# Reworking a nanobody against competence protein TfoX

The target is competence protein TfoX from Bacteroidota, possibly a single domain of it: MEELSKLPNIGKTLAEKLVLIGIENASQLRNTGTENVFIRLKTVDKDACINMLCAIEGAILGIRWHDLEKVRKEELKAFFRMTNIS

The starting binder is a nanobody: QVQLVESGGGLVQAGDSLTLSCAASGRLDNVAAFGWFRQHPGKEREFVASILVRSGRTYYADSVKGRFTISRDDVKNMVYLQMNSLKPEDTAVYYCAALVRPVDGGEVYFEPYWGQGTQVTVSS

A model of the two together, with the target as the first chain:
Amino acid sequence: MEELSKLPNIGKTLAEKLVLIGIENASQLRNTGTENVFIRLKTVDKDACINMLCAIEGAILGIRWHDLEKVRKEELKAFFRMTNIS
Amino acid sequence: QVQLVESGGGLVQAGDSLTLSCAASGRLDNVAAFGWFRQHPGKEREFVASILVRSGRTYYADSVKGRFTISRDDVKNMVYLQMNSLKPEDTAVYYCAALVRPVDGGEVYFEPYWGQGTQVTVSS
Repeated sequence: MEELSKLPNIGKTLAEKLVLIGIENASQLRNTGTENVFIRLKTVDKDACINMLCAIEGAILGIRWHDLEKVRKEELKAFFRMTNIS
Repeated sequence: QVQLVESGGGLVQAGDSLTLSCAASGRLDNVAAFGWFRQHPGKEREFVASILVRSGRTYYADSVKGRFTISRDDVKNMVYLQMNSLKPEDTAVYYCAALVRPVDGGEVYFEPYWGQGTQVTVSS
């Protein structure tokens, strides 16, 4: 949890949720990958939002989520929409 | 503006494999993602798999991970779902979906287009 909170975009609340789903450090976060982490996160947080998805990607890349490439941000939004339609 | 036609469904035995196909046509230049969904009797449609058009990255529901593979042939405009080790629980109507980019750059609400669905029935 402490290591996760040192990453950009990850505050205490998000770090706690990541630990709940078995992601305890930056290496596990990177190895699991943004979209797979988010899929797992939704099992414990049905209100997980697009901002959390972007936060995870930025944390993996070591950048603020506002600095994500436009094309990658669009991909994440499409992924978010795909996993939330029914 | 996007048309999707699924095929390849049918009746199979538990443990069998089956390949679903989705023929995409129309205005495909703005499609951001393709996906497969399924609807069990009496339930809402649920996500199965997706593929992002630009990167080719793929994502799966936990219930199918390791057994199903989504792929694309962008020359033929086909999307496939390879289903291996089928279980009776996989019995559902399977739908192909496409997400089209919003025109105005709002980007939160990609428009989904759906096929008519194809039935997969897995007997024990």

Nothing here comes from an assay: every structure and every effect on binding is a model's prediction. Residues are numbered sequentially along each chain, without an antibody numbering scheme.

The nanobody sits against a mostly helical patch. Its framework residues Phe37, Phe47 and Trp114 cover the target's Met82, Thr83 and Ile85. CDR2 reaches target Glu35, Val71, Glu75 and Phe79, while CDR3 lies along target Glu74, Lys77, Ala78 and Arg81.

Each trial alters the best design so far, called the reference, and is compared with it. Changes are always in the binder.

## Trial 1: L52F and P112Y

In CDR2, Leu52 rests on target Glu75, and in CDR3, Pro112 rests on target Arg81. With both made aromatic, predicted binding is reduced.

Phe52 extends to target Ala78 and Phe79. Tyr112 touches Ile85 and hydrogen-bonds to the backbone of Arg81 and Met82, while binder Ser50 leaves Met82. These mostly added contacts do not explain the decline, though losing proline's rigidity might.

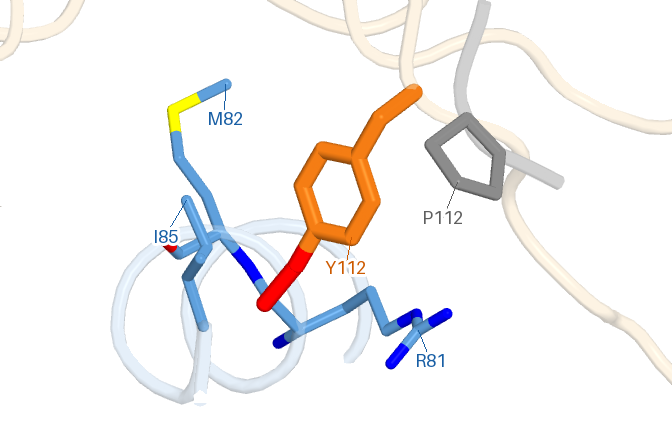
P112Y beside target Arg81, Met82 and Ile85, with the old side chain gray, the new one orange and the target's residues blue. Each close-up shows one of several predicted models, with close polar atoms joined by dashes; the discussion ignores those that don't recur across predictions.

## Trial 2: G35R, L52K, R54E and E107K

Binder Gly35 grazes target Met82, Leu52 meets Glu75, Arg54 leans on Val71, and Glu107 forms a salt bridge with Lys77. Computed binding goes down sharply.

The model cannot place this variant reliably. A long, charged arginine may not fit where glycine sat, but three other charge changes come with it.

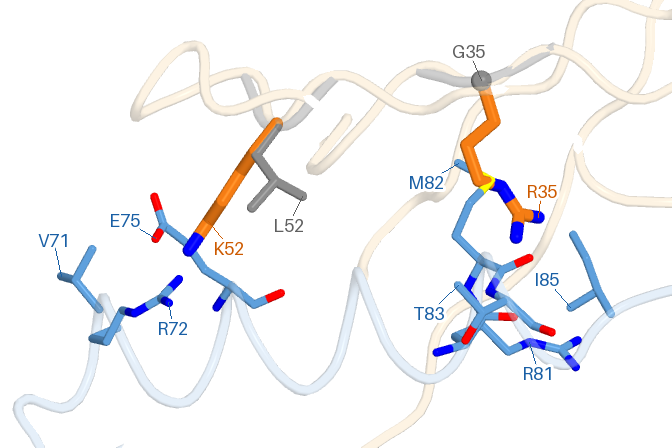
L52K and G35R, laid onto the reference pose, near target residues including Glu75, Arg81 and Met82.

## Trial 3: L52K, L99W, E107D and F110H

Besides Leu52 and Glu107, this trial alters two hydrophobic CDR3 residues. Leu99 nestles against target Ala78, Arg81 and Met82, and Phe110 covers Lys77, Ala78 and Arg81. The set is predicted to be very damaging.

No dependable pose emerges. One possibility is that tryptophan overfills the space leucine occupies.

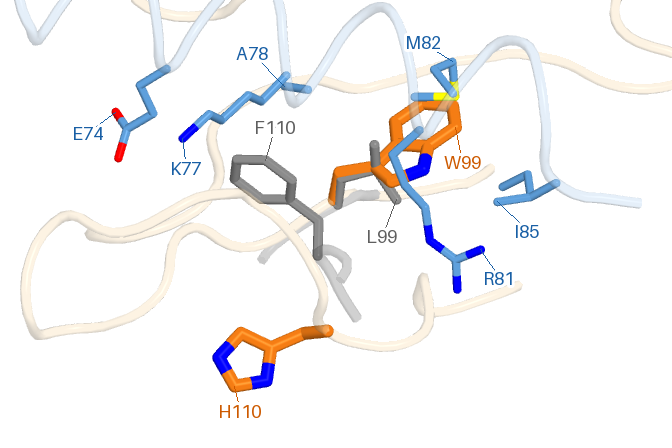
L99W and F110H, laid onto the reference pose, near target Lys77, Ala78, Arg81 and Met82.

## Trial 4: V108D and F110D

Binder Val108 has no lasting target contact, while Phe110 adds a backbone hydrogen bond with target Arg81 to its packing. With aspartate at both positions, predicted binding is essentially unchanged, and the reference stays.

Asp110 keeps only the backbone bond. Binder Tyr109 now lies on target Lys77 and Ala78, and binder Glu111 pairs with Arg81, so the loop's other residues seem to compensate for the missing ring.

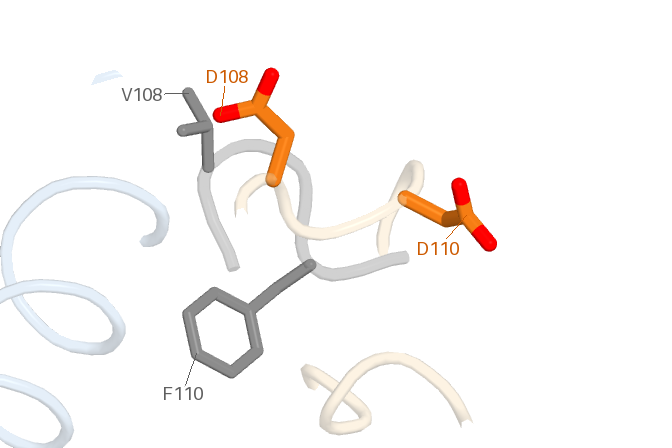
F110D and V108D, with the old binder laid onto the new pose and no target residue close enough to draw.

## Trial 5: G35N, R54K, V108P and F110I

Binder Gly35 skims target Met82, Arg54 touches Val71, Val108 is free, and Phe110 lies over Lys77, Ala78 and Arg81. The combination is computed to be strongly unfavorable.

The binder's placement becomes uncertain. Since Phe110 has already proved replaceable, crowding at 35 or a proline-constrained CDR3 seems a likelier cause.

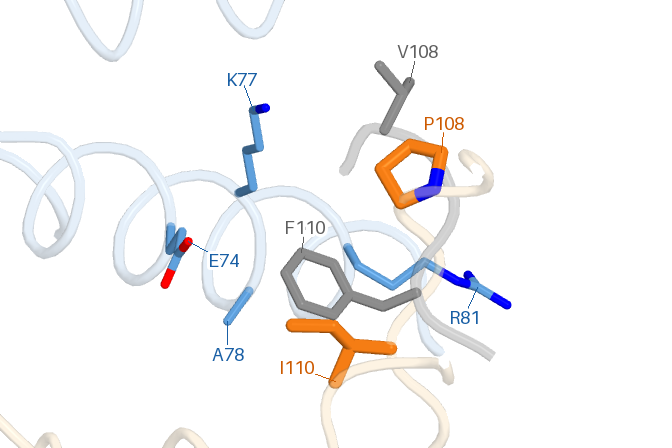
F110I and V108P near target Glu74, Lys77, Ala78 and Arg81.

## Trial 6: G35S, Y59W, R101W and F110W

In CDR2, Tyr59 hydrogen-bonds to target Glu35 and touches Phe79. In CDR3, Arg101 forms a salt bridge with target Glu74. They change along with Gly35, near Met82, and Phe110, on Ala78 and its neighbors. Predicted binding is greatly reduced.

There is no trustworthy pose to inspect. Three tryptophans may be too bulky for this surface, and Gly35 again acquires a side chain.

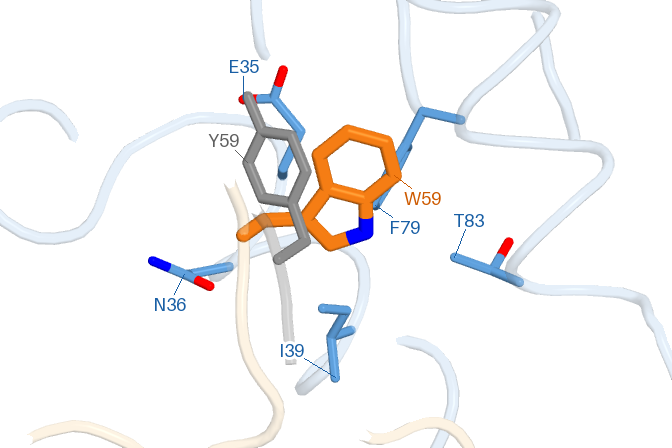
Y59W near target Glu35, Asn36, Ile39, Phe79 and Thr83.

## Trial 7: E107Y and V108A

Binder Glu107 pairs with target Lys77 but also sits near the like-charged Glu74. Val108 makes no regular contact. The pair is predicted to be tolerated, without displacing the reference.

Tyr107 only brushes Lys77, and Ala108 remains free. Removing an attraction and a repulsion together may roughly cancel out.

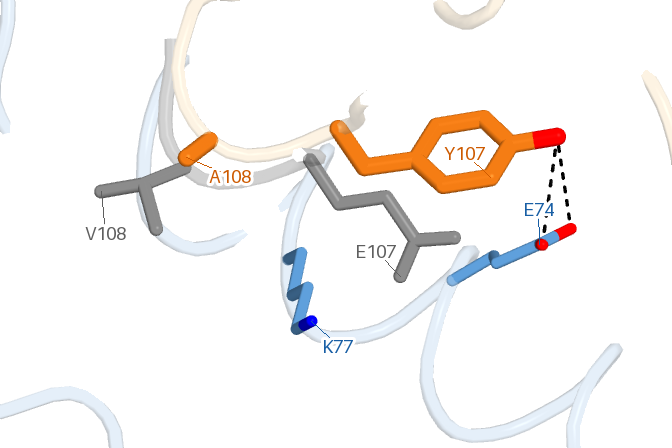
E107Y and V108A beside target Glu74 and Lys77.

## Trial 8: G35W and P112V

Binder Gly35 lies just within reach of target Met82, and Pro112 sits against Arg81. Computed binding goes down steeply.

The model finds no convincing arrangement. Four different replacements for Gly35 have now appeared in much poorer variants, suggesting little room there, although none was tested alone.

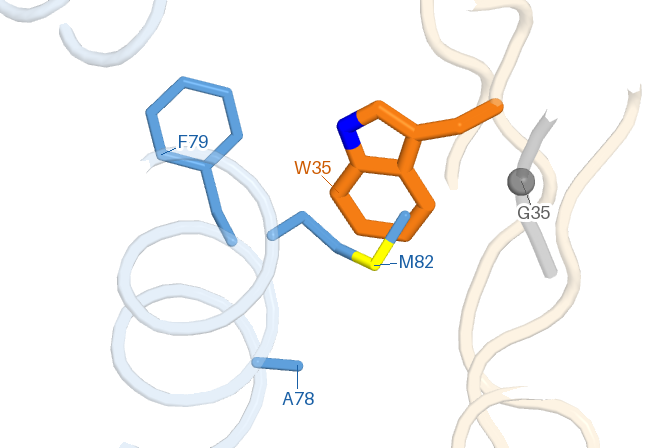
G35W near target Ala78, Phe79 and Met82.

## Trial 9: R54S, L99H, R101S and P112L

Binder Arg54 contacts target Val71, Leu99 contacts Ala78, Arg81 and Met82, Arg101 pairs with Glu74, and Pro112 meets Arg81. Replacing all four is computed to be highly unfavorable.

The pose is unresolved. Polar histidine may suit the Ala78 and Met82 surface poorly, but the other changes could matter as much.

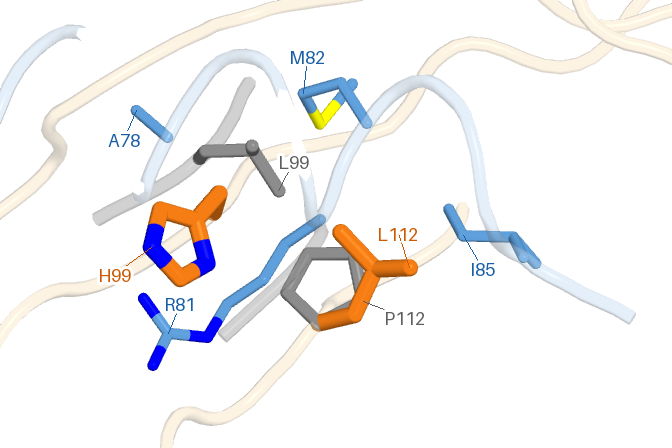
L99H and P112L near target Ala78, Arg81, Met82 and Ile85.

## Trial 10: F34G and S55R

In CDR1, Phe34 hardly reaches target Met82. In CDR2, Ser55 hydrogen-bonds to target Glu75 through both backbone and side chain. Predicted binding is about the same, so neither change is kept.

Arg55 and binder Arg57 both form salt bridges with Glu75. Meanwhile, binder Phe47 leaves Met82 and Phe110 loses its backbone bond to Arg81, so gains and losses may balance.

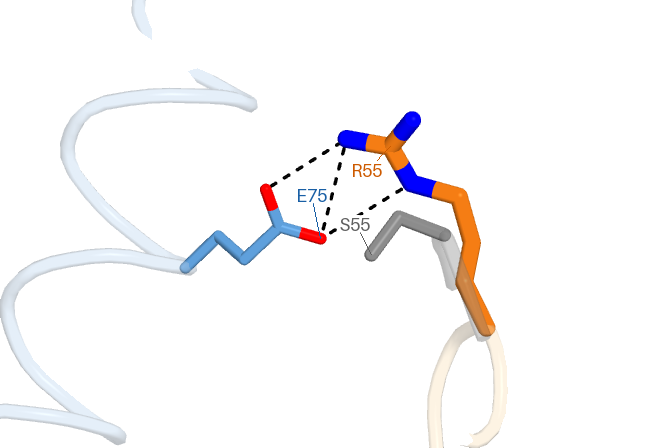
S55R beside target Glu75.

## Trial 11: S55G and E107K

These changes replace Ser55, the hydrogen-bond partner of target Glu75, and Glu107, the salt-bridge partner of target Lys77. Together they are predicted to be damaging.

No reliable pose is available. Both positions have accepted other residues, so the trouble may be specific: glycine could loosen CDR2, or lysine could repel Lys77.

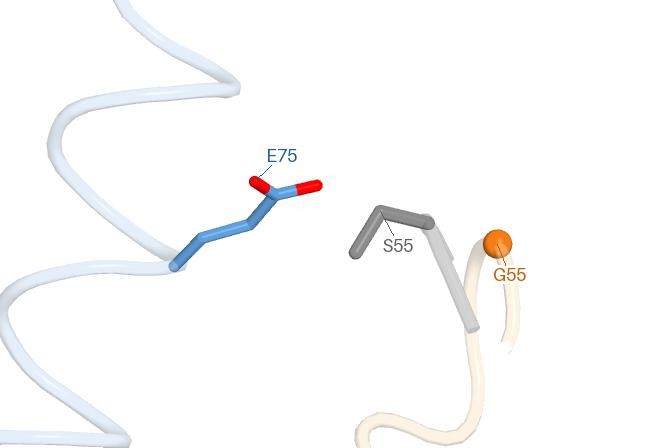
S55G beside target Glu75.

## Trial 12: T58E, V103T, F110Y and P112D

Binder Thr58 and Val103 have no persistent target contacts. Phe110 covers target Lys77, Ala78 and Arg81, and Pro112 also touches Arg81. Computed binding goes down.

Asp112 gains a salt bridge with Arg81 and contact with Ile85, but Tyr110 no longer reaches Lys77 and binder Phe47 leaves Met82. As in trial 1, new contacts at 112 accompany a decline, hinting that proline helps shape the loop.

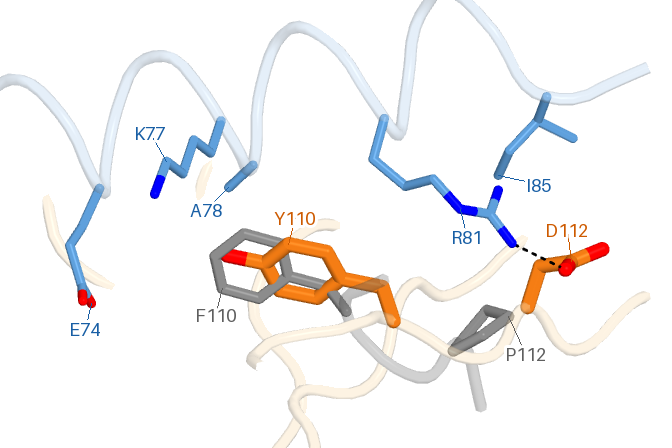
F110Y and P112D near target Lys77, Ala78, Arg81 and Ile85.

## Trial 13: A33Y, F34Y, L52E and F110Y

In CDR1, Ala33 barely reaches target Ala78 and Met82, and Phe34 grazes Met82. Leu52 rests on Glu75, and Phe110 on Lys77, Ala78 and Arg81. Predicted binding is improved, and all four changes enter the new reference.

Tyr33 spreads across target Ala78, Phe79 and Met82. Tyr34 stays marginal, Glu52 has no stable contact, and Tyr110 packs against Ala78 and Arg81. Binder Tyr59 gains target Ile39 and Trp114 gains Ser86, while the side-chain hydrogen bonds to Glu35 and Glu75 disappear. Covering the hydrophobic patch with Tyr33 is a plausible explanation, though no variant isolates it.

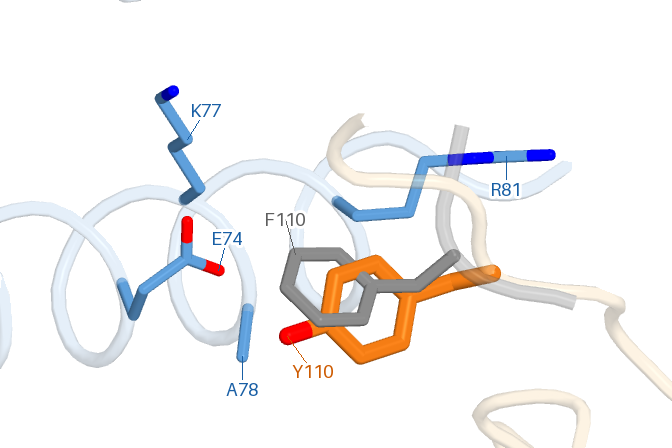
F110Y near target Glu74, Lys77, Ala78 and Arg81.

## Trial 14: Y33I, Y34L, Y59L and P112V

Binder Tyr33 covers target Ala78, Phe79 and Met82, with Tyr34 at the edge of Met82. Tyr59 meets Glu35, Ile39 and Phe79, and Pro112 now touches Ile85. This aliphatic set is predicted to be severely damaging.

The binder has no well-defined placement. The smaller side chains may fail to cover the area around Phe79, and the proline is lost too.

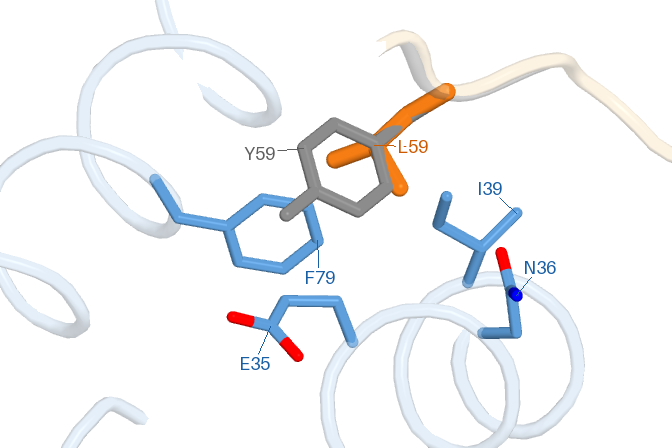
Y59L, laid onto the reference pose, near target Glu35, Asn36, Ile39 and Phe79.

## Trial 15: P102E and V108Q

In CDR3, Pro102 has no steady partner on the target, while Val108 lies against target Glu74 in the current reference. The pair is computed to be favorable, and both changes are carried forward.

Gln108 hydrogen-bonds to Glu74, whose carboxylate probably suits an amide donor better than valine's methyl groups. Glu102 makes no lasting contact but could contribute through loop shape or charge.

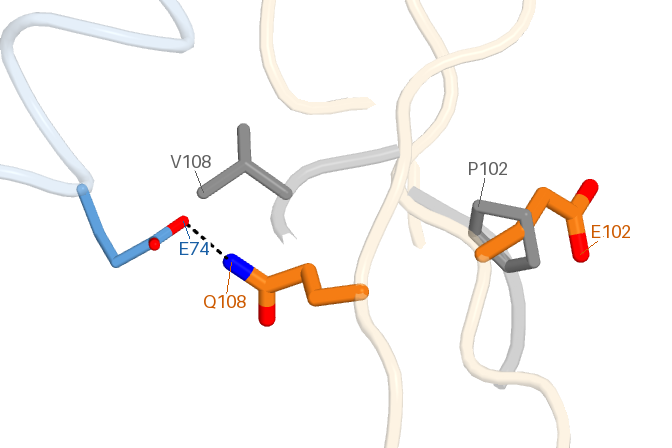
V108Q and P102E beside target Glu74, with the old binder laid onto the new pose.

## Trial 16: Y34F and Y110F

Binder Tyr34 skims target Met82, and Tyr110 now spans Lys77, Ala78 and Arg81. Returning both to phenylalanine leaves predicted binding effectively unchanged, and the reference keeps its tyrosines.

Both rings retain their contacts, so the hydroxyls appear dispensable. Gln108 loses its hydrogen bond to target Glu74, which cautions against crediting that bond alone for the previous gain.

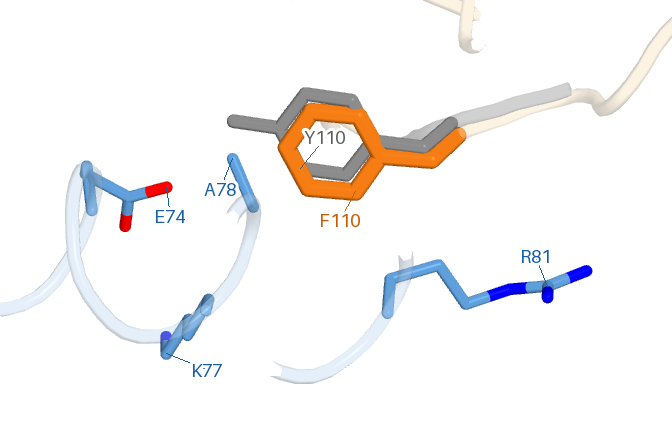
Y110F near target Glu74, Lys77, Ala78 and Arg81.

## Trial 17: Y59F and L99Y

Binder Tyr59 sits against target Glu35, Ile39 and Phe79, and Leu99 against Ala78, Arg81 and Met82. Computed binding goes down by a wide margin.

The model settles on no clear pose. Tyrosine may fit poorly at 99, as tryptophan and histidine may have, but the missing hydroxyl at 59 cannot be ruled out.

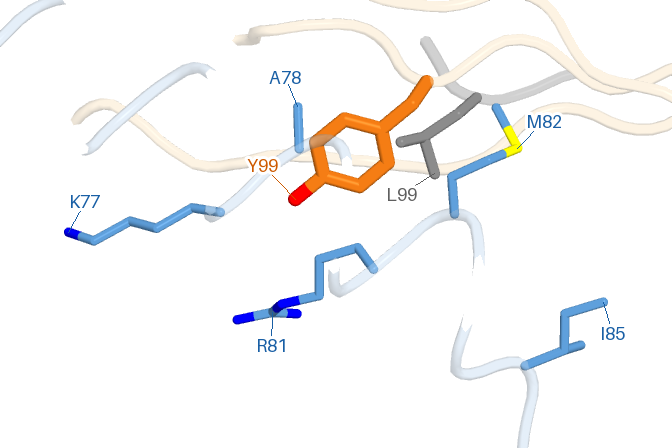
L99Y near target Lys77, Ala78, Arg81, Met82 and Ile85.

## The resulting design

The best design comes from trial 15 and carries A33Y, F34Y, L52E, P102E, V108Q and F110Y. Its predicted binding is greatly improved over the start, with moderate confidence in the modelled interface.

Its sequence is: QVQLVESGGGLVQAGDSLTLSCAASGRLDNVAYYGWFRQHPGKEREFVASIEVRSGRTYYADSVKGRFTISRDDVKNMVYLQMNSLKPEDTAVYYCAALVREVDGGEQYYEPYWGQGTQVTVSS

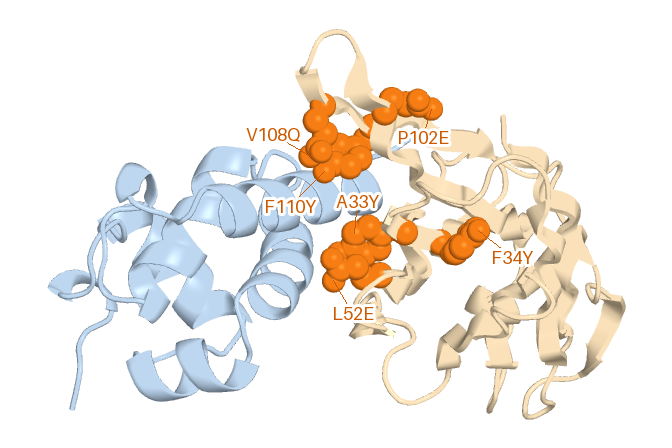
The whole final complex, with the target pale blue, the binder pale orange and side chains that differ from the start as orange spheres.

## What this target wants from a binder

The predictions favor broad hydrophobic coverage of target Ala78, Phe79 and Met82, supplied by an aromatic residue at binder position 33, leucine at 99 and tyrosine at 59, which also reaches target Ile39. Framework Phe37, Phe47 and Trp114, along with Pro112, continue that surface from target Met82 to Ser86.

At the charged edge, tyrosine or phenylalanine at binder position 110 lies along target Lys77 and Arg81, though the loop can compensate for its loss. Glutamine at 108 offers target Glu74 a plausible polar partner. Binder positions 34, 55 and 107 accept some variation, but extra salt bridges do not by themselves bring better predicted binding.

The predictions argue against giving binder Gly35 a side chain, putting a ring at 99, replacing Tyr59 or Pro112, or placing lysine at 107. Every variant with one of those changes fares worse, though always alongside other changes, so each warning remains an inference.